# Mutating a minibinder against a bacterial receiver domain

The site considered here posed a mixed chemical problem: an exposed strand, whose backbone needed hydrogen-bond partners, lay beside aromatic and aliphatic side chains bordered by charged residues. The target was a cyclic-phosphate processing receiver domain-containing protein from unclassified Deltaproteobacteria, and the binder was an 87-residue miniprotein. All structures and outcomes were computed, and none was checked by experiment.

Target sequence: MLSQLDAMPGGCVFDDFNSQEEQPSILALEDEDYRIGVFEEMFAPHTVVATDFVPEFLKLAERGSWRLILMDHDLSTEADAITGVDASIYLADPEGAAFAASSHTPIVVHSLNLPAAGEMLKCLWTWEGPLIRVPFHRLPEYGSWLMSLIG

Starting binder: MIDKSEIEIYIKGKDKKKKKIKLTLEIYEDEDGDYIFSIKVTADGFQIQLYEKYDSSDDEDDEKYNKFKKKFLNKMLKLYKIAKKLL

Folding the sequences together gives this model.
């Protein structure tokens, strides 16, 4: 019998490749670890990259190749802090590098701050991809739908 | 009315203008105690609605209910795609 020793289970296979680097595909503007955990569960096996710092968020958006962008508004308790509205203004600037790289990527605005979410959508009006409004407390219910949307 | 949930989606239409699509999920109980799942797509110039009944007469199986709900929500993708083609 040709031994199925070609299937020698441990010795010849991609052990180094079992930890293959996956390109992150979900970008999140978010400060709460609990919510980041929810995103990771919703979109597994996609990798989520999250930051609560708007300048870093915009630099990450300049990378491109994101399948989904998730945006909150409230990123700090400080009254003069940069917010999701500020991120929306810069992200949606048609002359900006982040727009050039990512403008077709679906954006979910999930803030529970209703007036702020409305303002973010207005700031994002130039965006080429779908703008999706779902408050965070309902967002996990739509995980399968969102996964199908992002392919 | 047992539950109501909405998603608002803004896309560029065929005329290159921003168009709003609203997807509404409603779950309510009929007179026989069965759950009626309704999804409605509302967009400029049209509305599409689907209903499905979930028989809850022996409703101690939360897992069966959640599977039905997930399956029904996936039909929202089909309605979204139809609305997108019409806009």
């Amino acid at each position: 019998m040709l031994s199925q020793l070609d299937a020698m289970p441990g010795g010849c296979v991609f052990d180094d490749f079992n930890s293959q680097e996956e390109q992150p595909s979900i970008l999140a503007l978010e400060d709460e670890d609990y919510r980041i955990g929810v995103f990771e569960e919703m979109f597994a096996p996609h990798t989520v990259v999250a930051t609560d710092f708007v300048p870093e968020f915009l630099k990450l958006a300049e990378r491109g190749s994101w399948r989904l962008i998730l945006m909150d508004h409230d990123l700090s308790t400080e009254a003069d802090a940069i917010t999701g509205v500020d991120a929306s203004i810069y992200l949606a600037d048609p002359e900006g590098a982040a727009f050039a790289a990512s403008s077709h990527t679906p954006i979910v605005v999930h803030s529970l701050n209703l007036p702020a979410a409305g303002e973010m959508l207005k700031c994002l009006w130039t965006w080429e991809g779908p703008l999706i409004r779902v408050p965070f407390h309902r967002l996990p219910e739509y995980g399968s739908w969102l996964m199908s949307l992002i392919g | 009315m047992i539950d109501k949930s909405e998603i608002e989606i803004y896309i560029k239409g065929k005329d290159k203008k921003k168009k709003k699509i609203k997807l509404t999920l409603e779950i309510y109980e009929d007179e026989d105690g069965d759950y009626i799942f309704s999804i409605k797509v509302t967009a400029d110039g049209f509305q599409i609605q689907l209903y499905e009944k979930y028989d809850s007469s022996d409703d101690e199986d939360d897992e069966k209910y959640n599977k039905f709900k997930k399956k029904f929500l996936n039909k929202m993708l089909k309605l979204y795609k139809i609305a997108k083609k019409l806009l």

In the starting model, the binder's first strand paired through E8 and Y10 with the backbone of target R133 and L131. Binder I7, I9, L23, L77 and Y80 gathered around target W145, while binder D3 and K12 formed salt bridges with target R138 and E128, respectively. Each design was made from, and compared with, the best one so far, called the template.

## 1. I7M

The I7M mutation was predicted to be neutral for binding. On the binder's first strand, methionine lay against target I132, V134, Y142 and W145, as isoleucine had. This hydrophobic patch apparently accepted either a branched or a linear side chain. The template was unchanged.

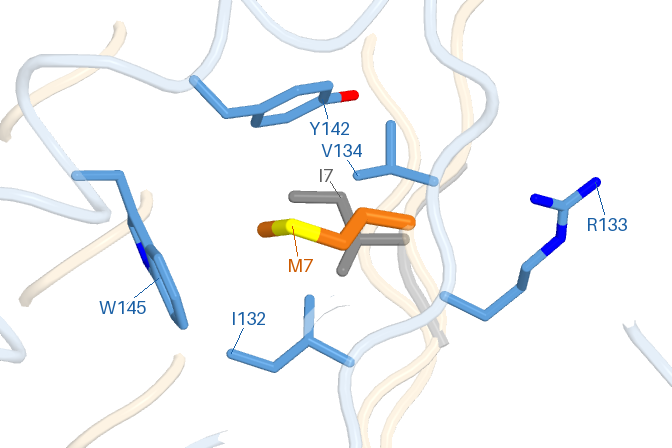
I7M beside target I132, R133, V134, Y142 and W145, with the old side chain in gray, the new one in orange and target residues in blue. Here and below, any dashes link polar atoms that lie close in one sampled model; some don't hold up in repeat predictions, and the text doesn't count them.

## 2. K70A

The K70A variant was modelled to bind about as tightly as the template. This helix lysine had only grazed target S144, so alanine gave up little by making no lasting contact. Binder K69 came near the like-charged target R138 without evident cost. The mutation was not kept.

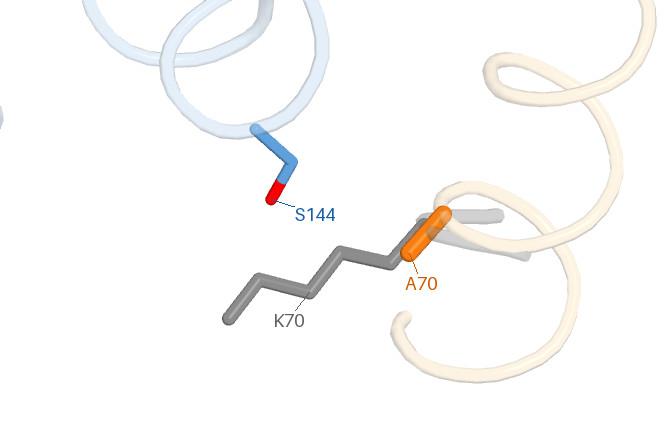
K70A beside target S144.

## 3. I7M, I9V and L77W

The variant combining I7M, I9V and L77W was a stronger predicted binder than the template. Binder M7 and V9 preserved the strand's contacts, with valine still against target I132 and W145. On the helix, leucine had reached only target W145, whereas tryptophan also covered S148 and L149. Binder S5 gained hydrogen bonds to target E141 and Y142, and binder M76 met target W145.

The indole's broader coverage was a plausible cause, although neither L77W nor I9V was tested alone. This design became the template.

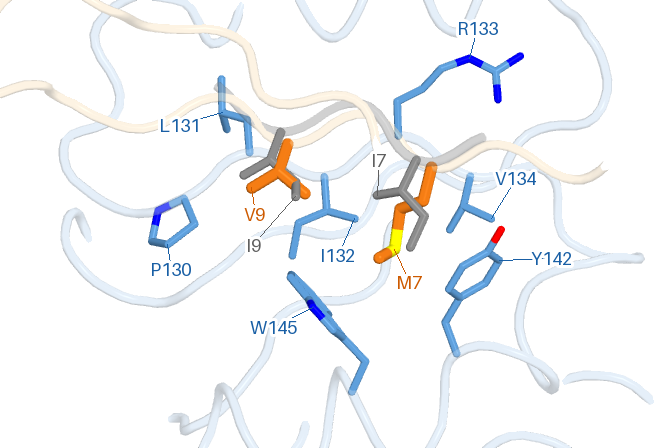
I7M and I9V beside target P130 to V134, Y142 and W145.

## 4. K18I, W77H and Y80F

Together, K18I, W77H and Y80F greatly weakened predicted binding. Binder K18, on the second strand, had hydrogen-bonded to the backbone of target W125 and W127; isoleucine, lacking an amine, merely brushed W125. The smaller, more polar H77 retained target S148 but lost W145 and L149, while binder F80 stayed on W145. Either lost set of contacts could have mattered, and the template was retained.

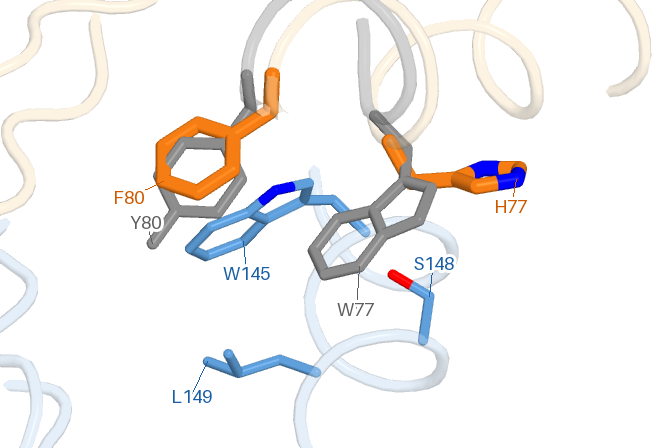
W77H and Y80F beside target W145, S148 and L149.

## 5. M7I, V9L and K18V

The variant with M7I, V9L and K18V was computed to bind far less tightly than the template. The binder adopted another pose, in which none of these positions held the target. Isoleucine had already been tolerated at position 7, so suspicion fell on leucine's shape at position 9 or the missing amine at position 18. The design was discarded.

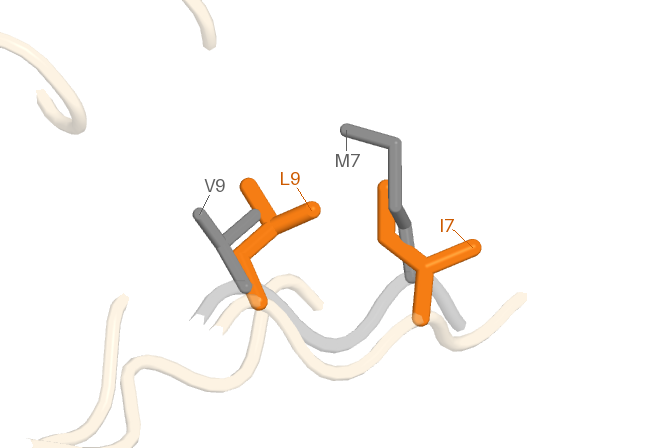
M7I and V9L, with the old binder superimposed on the new pose.

## 6. D44G

The D44G variant was essentially no different from the template in predicted binding. Neither aspartate nor glycine in this binder loop engaged the target, consistent with the lack of effect. The template kept D44.

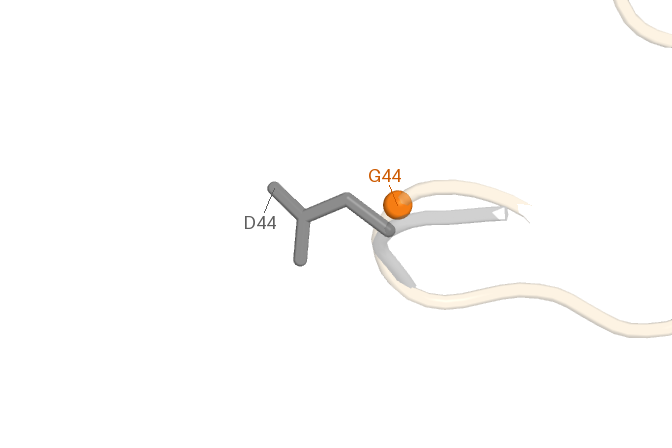
D44G, with no target residue close enough to be drawn.

## 7. K4Y, V9Y and N74Y

Introducing K4Y, V9Y and N74Y hurt predicted binding. Binder K4 had formed a backbone hydrogen bond with target R138, V9 had rested on target I132 and W145, and helix residue N74 had skimmed target S144. The pose changed, and none of the tyrosines made steady contact. A ring may have been too bulky for position 9, but that was not isolated. The template stood.

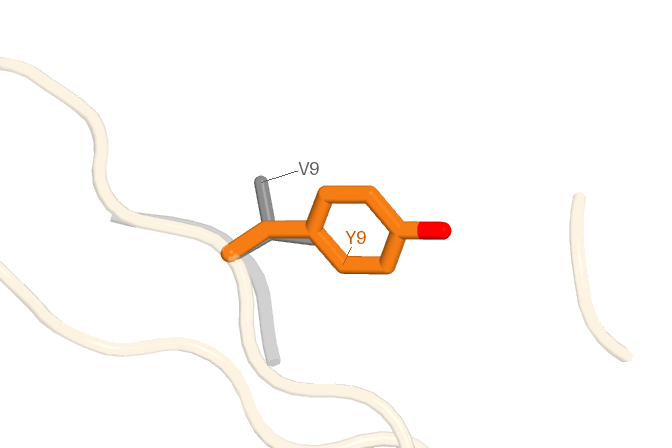
V9Y, with the old binder overlaid on the new pose.

## 8. S5Q

The S5Q variant was expected to bind much less tightly than the template. Serine, early in the first strand, had hydrogen-bonded to target E141 and Y142. Glutamine lay against target R138, E141 and Y142 but kept hydrogen bonding only with E141, and binder M76 lost target W145. The longer side chain probably disturbed a close polar fit, so serine was retained.

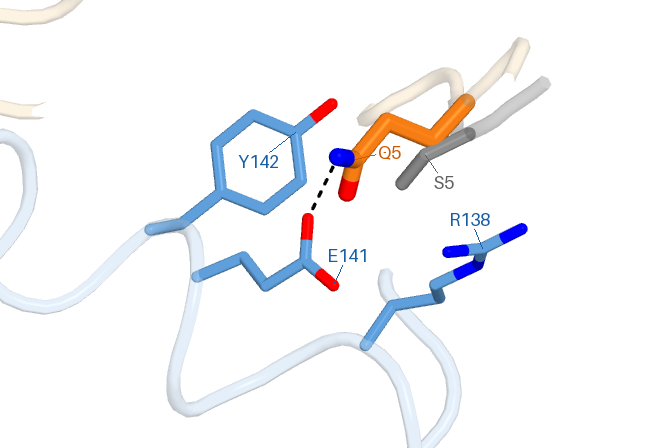
S5Q beside target R138, E141 and Y142.

## 9. S5L, E8D and W77F

The variant carrying S5L, E8D and W77F was comparable to the template in predicted binding. Leucine traded serine's side-chain hydrogen bonds for packing against target R138, E141 and Y142, but kept the backbone bond to Y142. Binder D8 maintained strand pairing, and F77 covered target W145, S148 and L149 as tryptophan had. Binder K69 gained a salt bridge with target E141, and K70 met target S144. Gains may have offset losses; nothing was carried forward.

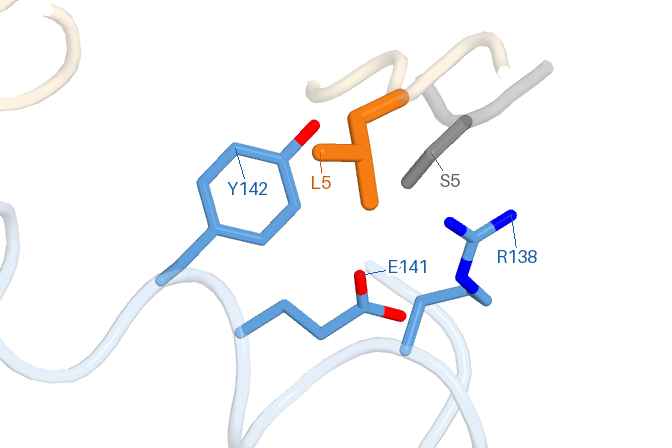
S5L beside target R138, E141 and Y142.

## 10. M7L

The M7L mutation had little effect on predicted binding. Leucine occupied the same patch of target I132, V134, Y142 and W145, although binder M76 lost its contact with W145. Hydrophobic bulk seemed to matter more than exact shape at position 7. Methionine remained.

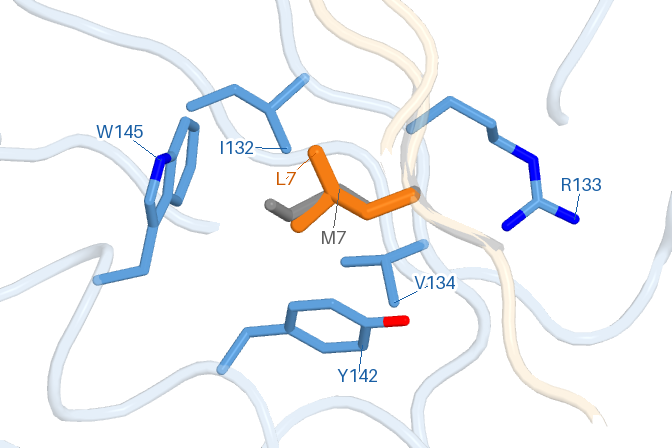
M7L beside target I132, R133, V134, Y142 and W145.

## 11. Y10K

The Y10K variant was modelled to bind less tightly than the template. Binder Y10 had paired with the backbone of target L131 and packed against L131 and W125. With lysine, the pose changed and these contacts disappeared. A flexible, charged side chain presumably could not replace the ring on this nonpolar surface. Tyrosine was kept.

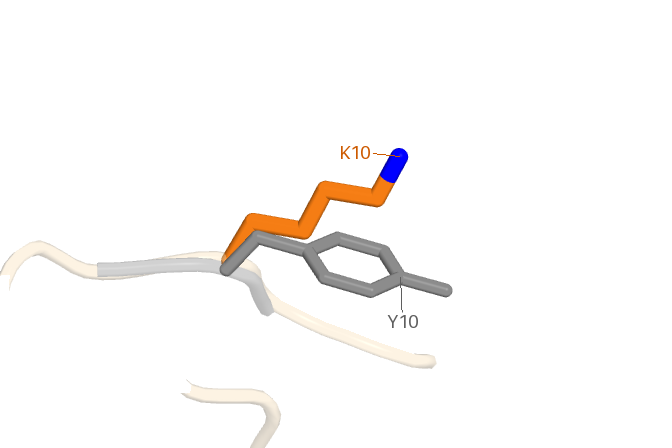
Y10K, with the old binder superimposed on the new pose.

## 12. E8D

The E8D variant matched the template in predicted binding. Both acids paired with target R133 through the main chain, which probably explained why shortening this binder side chain mattered little. The mutation was not adopted.

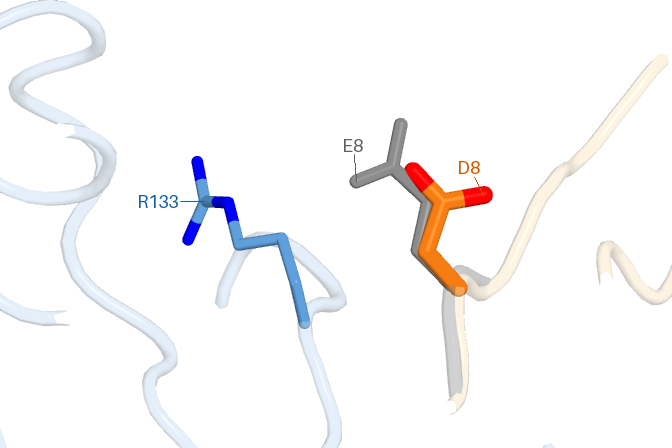
E8D beside target R133.

## 13. E8K, Y10E and K69E

The combination of E8K, Y10E and K69E impaired predicted binding. The binder moved to a different pose, losing its strand pairing with target R133 and L131. Helix position 69 made no steady contact before or after. Losing the ring at position 10 might have sufficed, as with Y10K, though the charge reversals could also have contributed. The template was unchanged.

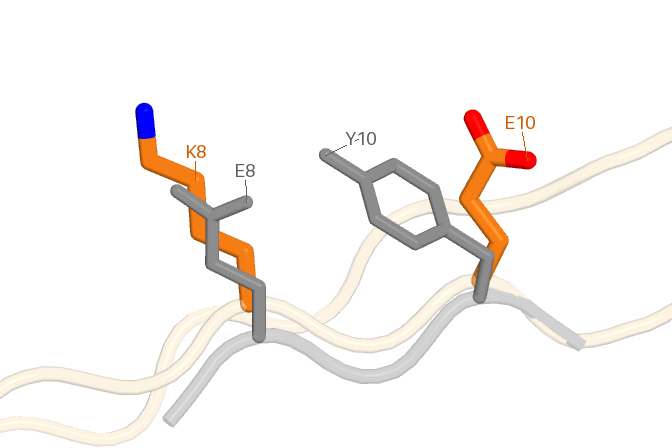
Y10E and E8K, with the old binder overlaid on the new pose.

## 14. I82K

The I82K variant was computed to bind more tightly than the template. Neither residue at this binder helix position made steady contact with the target, so the contacts did not explain the gain. Lysine generally suits an exposed helix better than isoleucine, but such a benefit here was conjecture. This design became the template.

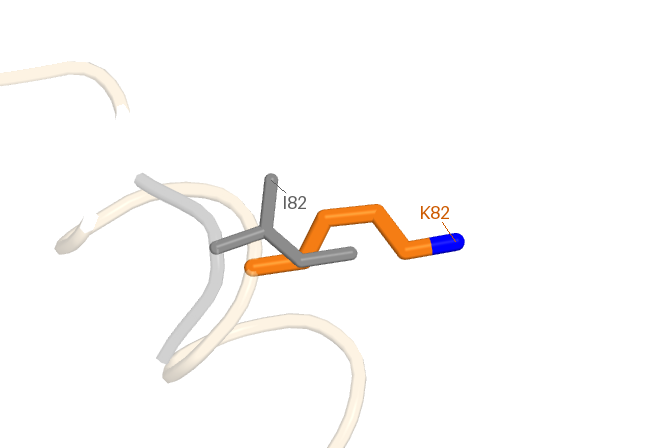
I82K, with no target residue close enough to be drawn.

## 15. S5L

The S5L variant was a weaker predicted binder than the template. Leucine again replaced side-chain hydrogen bonds with packing on target R138, E141 and Y142. Binder L73 gained target Y142, but M76 lost it, and binder N74 lost a hydrogen bond to target S144. The earlier tolerance of S5L may have depended on its accompanying mutations or on the previous template. Serine stayed.

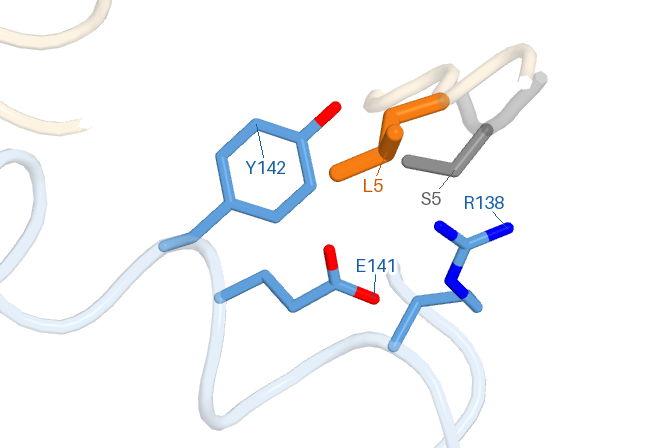
S5L beside target R138, E141 and Y142.

## 16. G45D, F72M and M76A

Combining G45D, F72M and M76A sharply reduced predicted binding. Binder M76 had reached from the helix to target Y142 and W145, and alanine contacted neither. Backbone hydrogen bonds from binder S5 and E6 to target Y142 also vanished. Truncating methionine was the most direct explanation, although loop position 45 and helix position 72, both without steady target contact, might have affected the fold. The design was set aside.

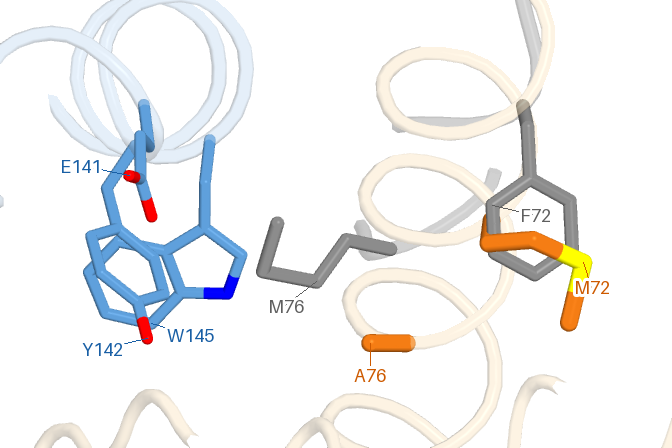
M76A and F72M beside target E141, Y142 and W145.

## 17. K4L, I11P and Y80L

The variant with K4L, I11P and Y80L was expected to bind far less tightly than the template. In an altered pose, binder L4 lay against target W145 instead of bonding to R138, while binder positions 11 and 80 lost target P130 and W145, respectively. Proline, lacking an amide hydrogen, may have distorted the pairing strand, but the effects could not be separated. The template was retained.

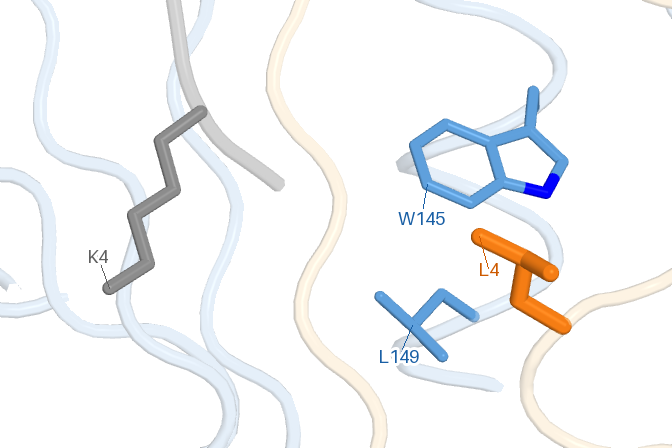
K4L beside target W145 and L149, with the old binder superimposed on the new pose.

## What the predictions favored

The best binder was design 14, carrying I7M, I9V, L77W and I82K. Its modelled interface was confident, and its predicted binding was far better than that of the starting design.

Final binder: MIDKSEMEVYIKGKDKKKKKIKLTLEIYEDEDGDYIFSIKVTADGFQIQLYEKYDSSDDEDDEKYNKFKKKFLNKMWKLYKKAKKLL

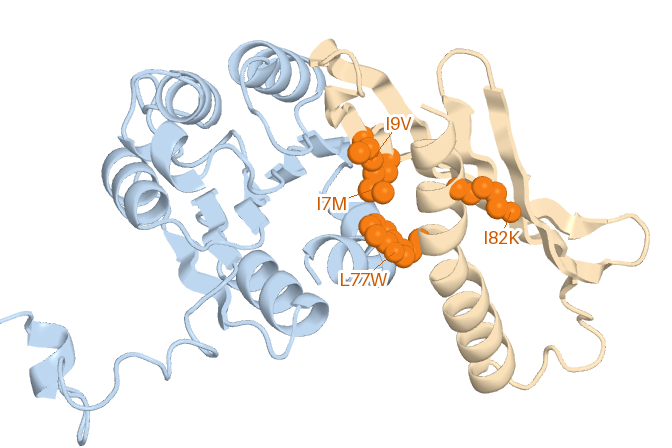
The final complex, with the target in pale blue, the binder in pale orange and side chains that differ from the start as orange spheres.

The predictions favored a binder strand paired with target L131 and R133, backed by hydrophobic packing around target Y142 and W145. Binder position 7 accepted isoleucine, methionine or leucine, position 8 either acid, and position 9 isoleucine or valine. The preferred designs had tyrosine at 10, methionine at 76 and a large aromatic residue at 77 spanning target W145, S148 and L149. At the polar margins, they kept the small hydroxyl side chain of binder S5 near target E141 and Y142, and the amine of binder K18 at the backbone of target W125 and W127.

The clearest changes to avoid were glutamine or lone leucine substitution at position 5 and lysine at 10. Leucine or tyrosine at 9, proline at 11, aliphatic residues at 18, alanine at 76 and histidine at 77 were also suspect, although each appeared only alongside other mutations.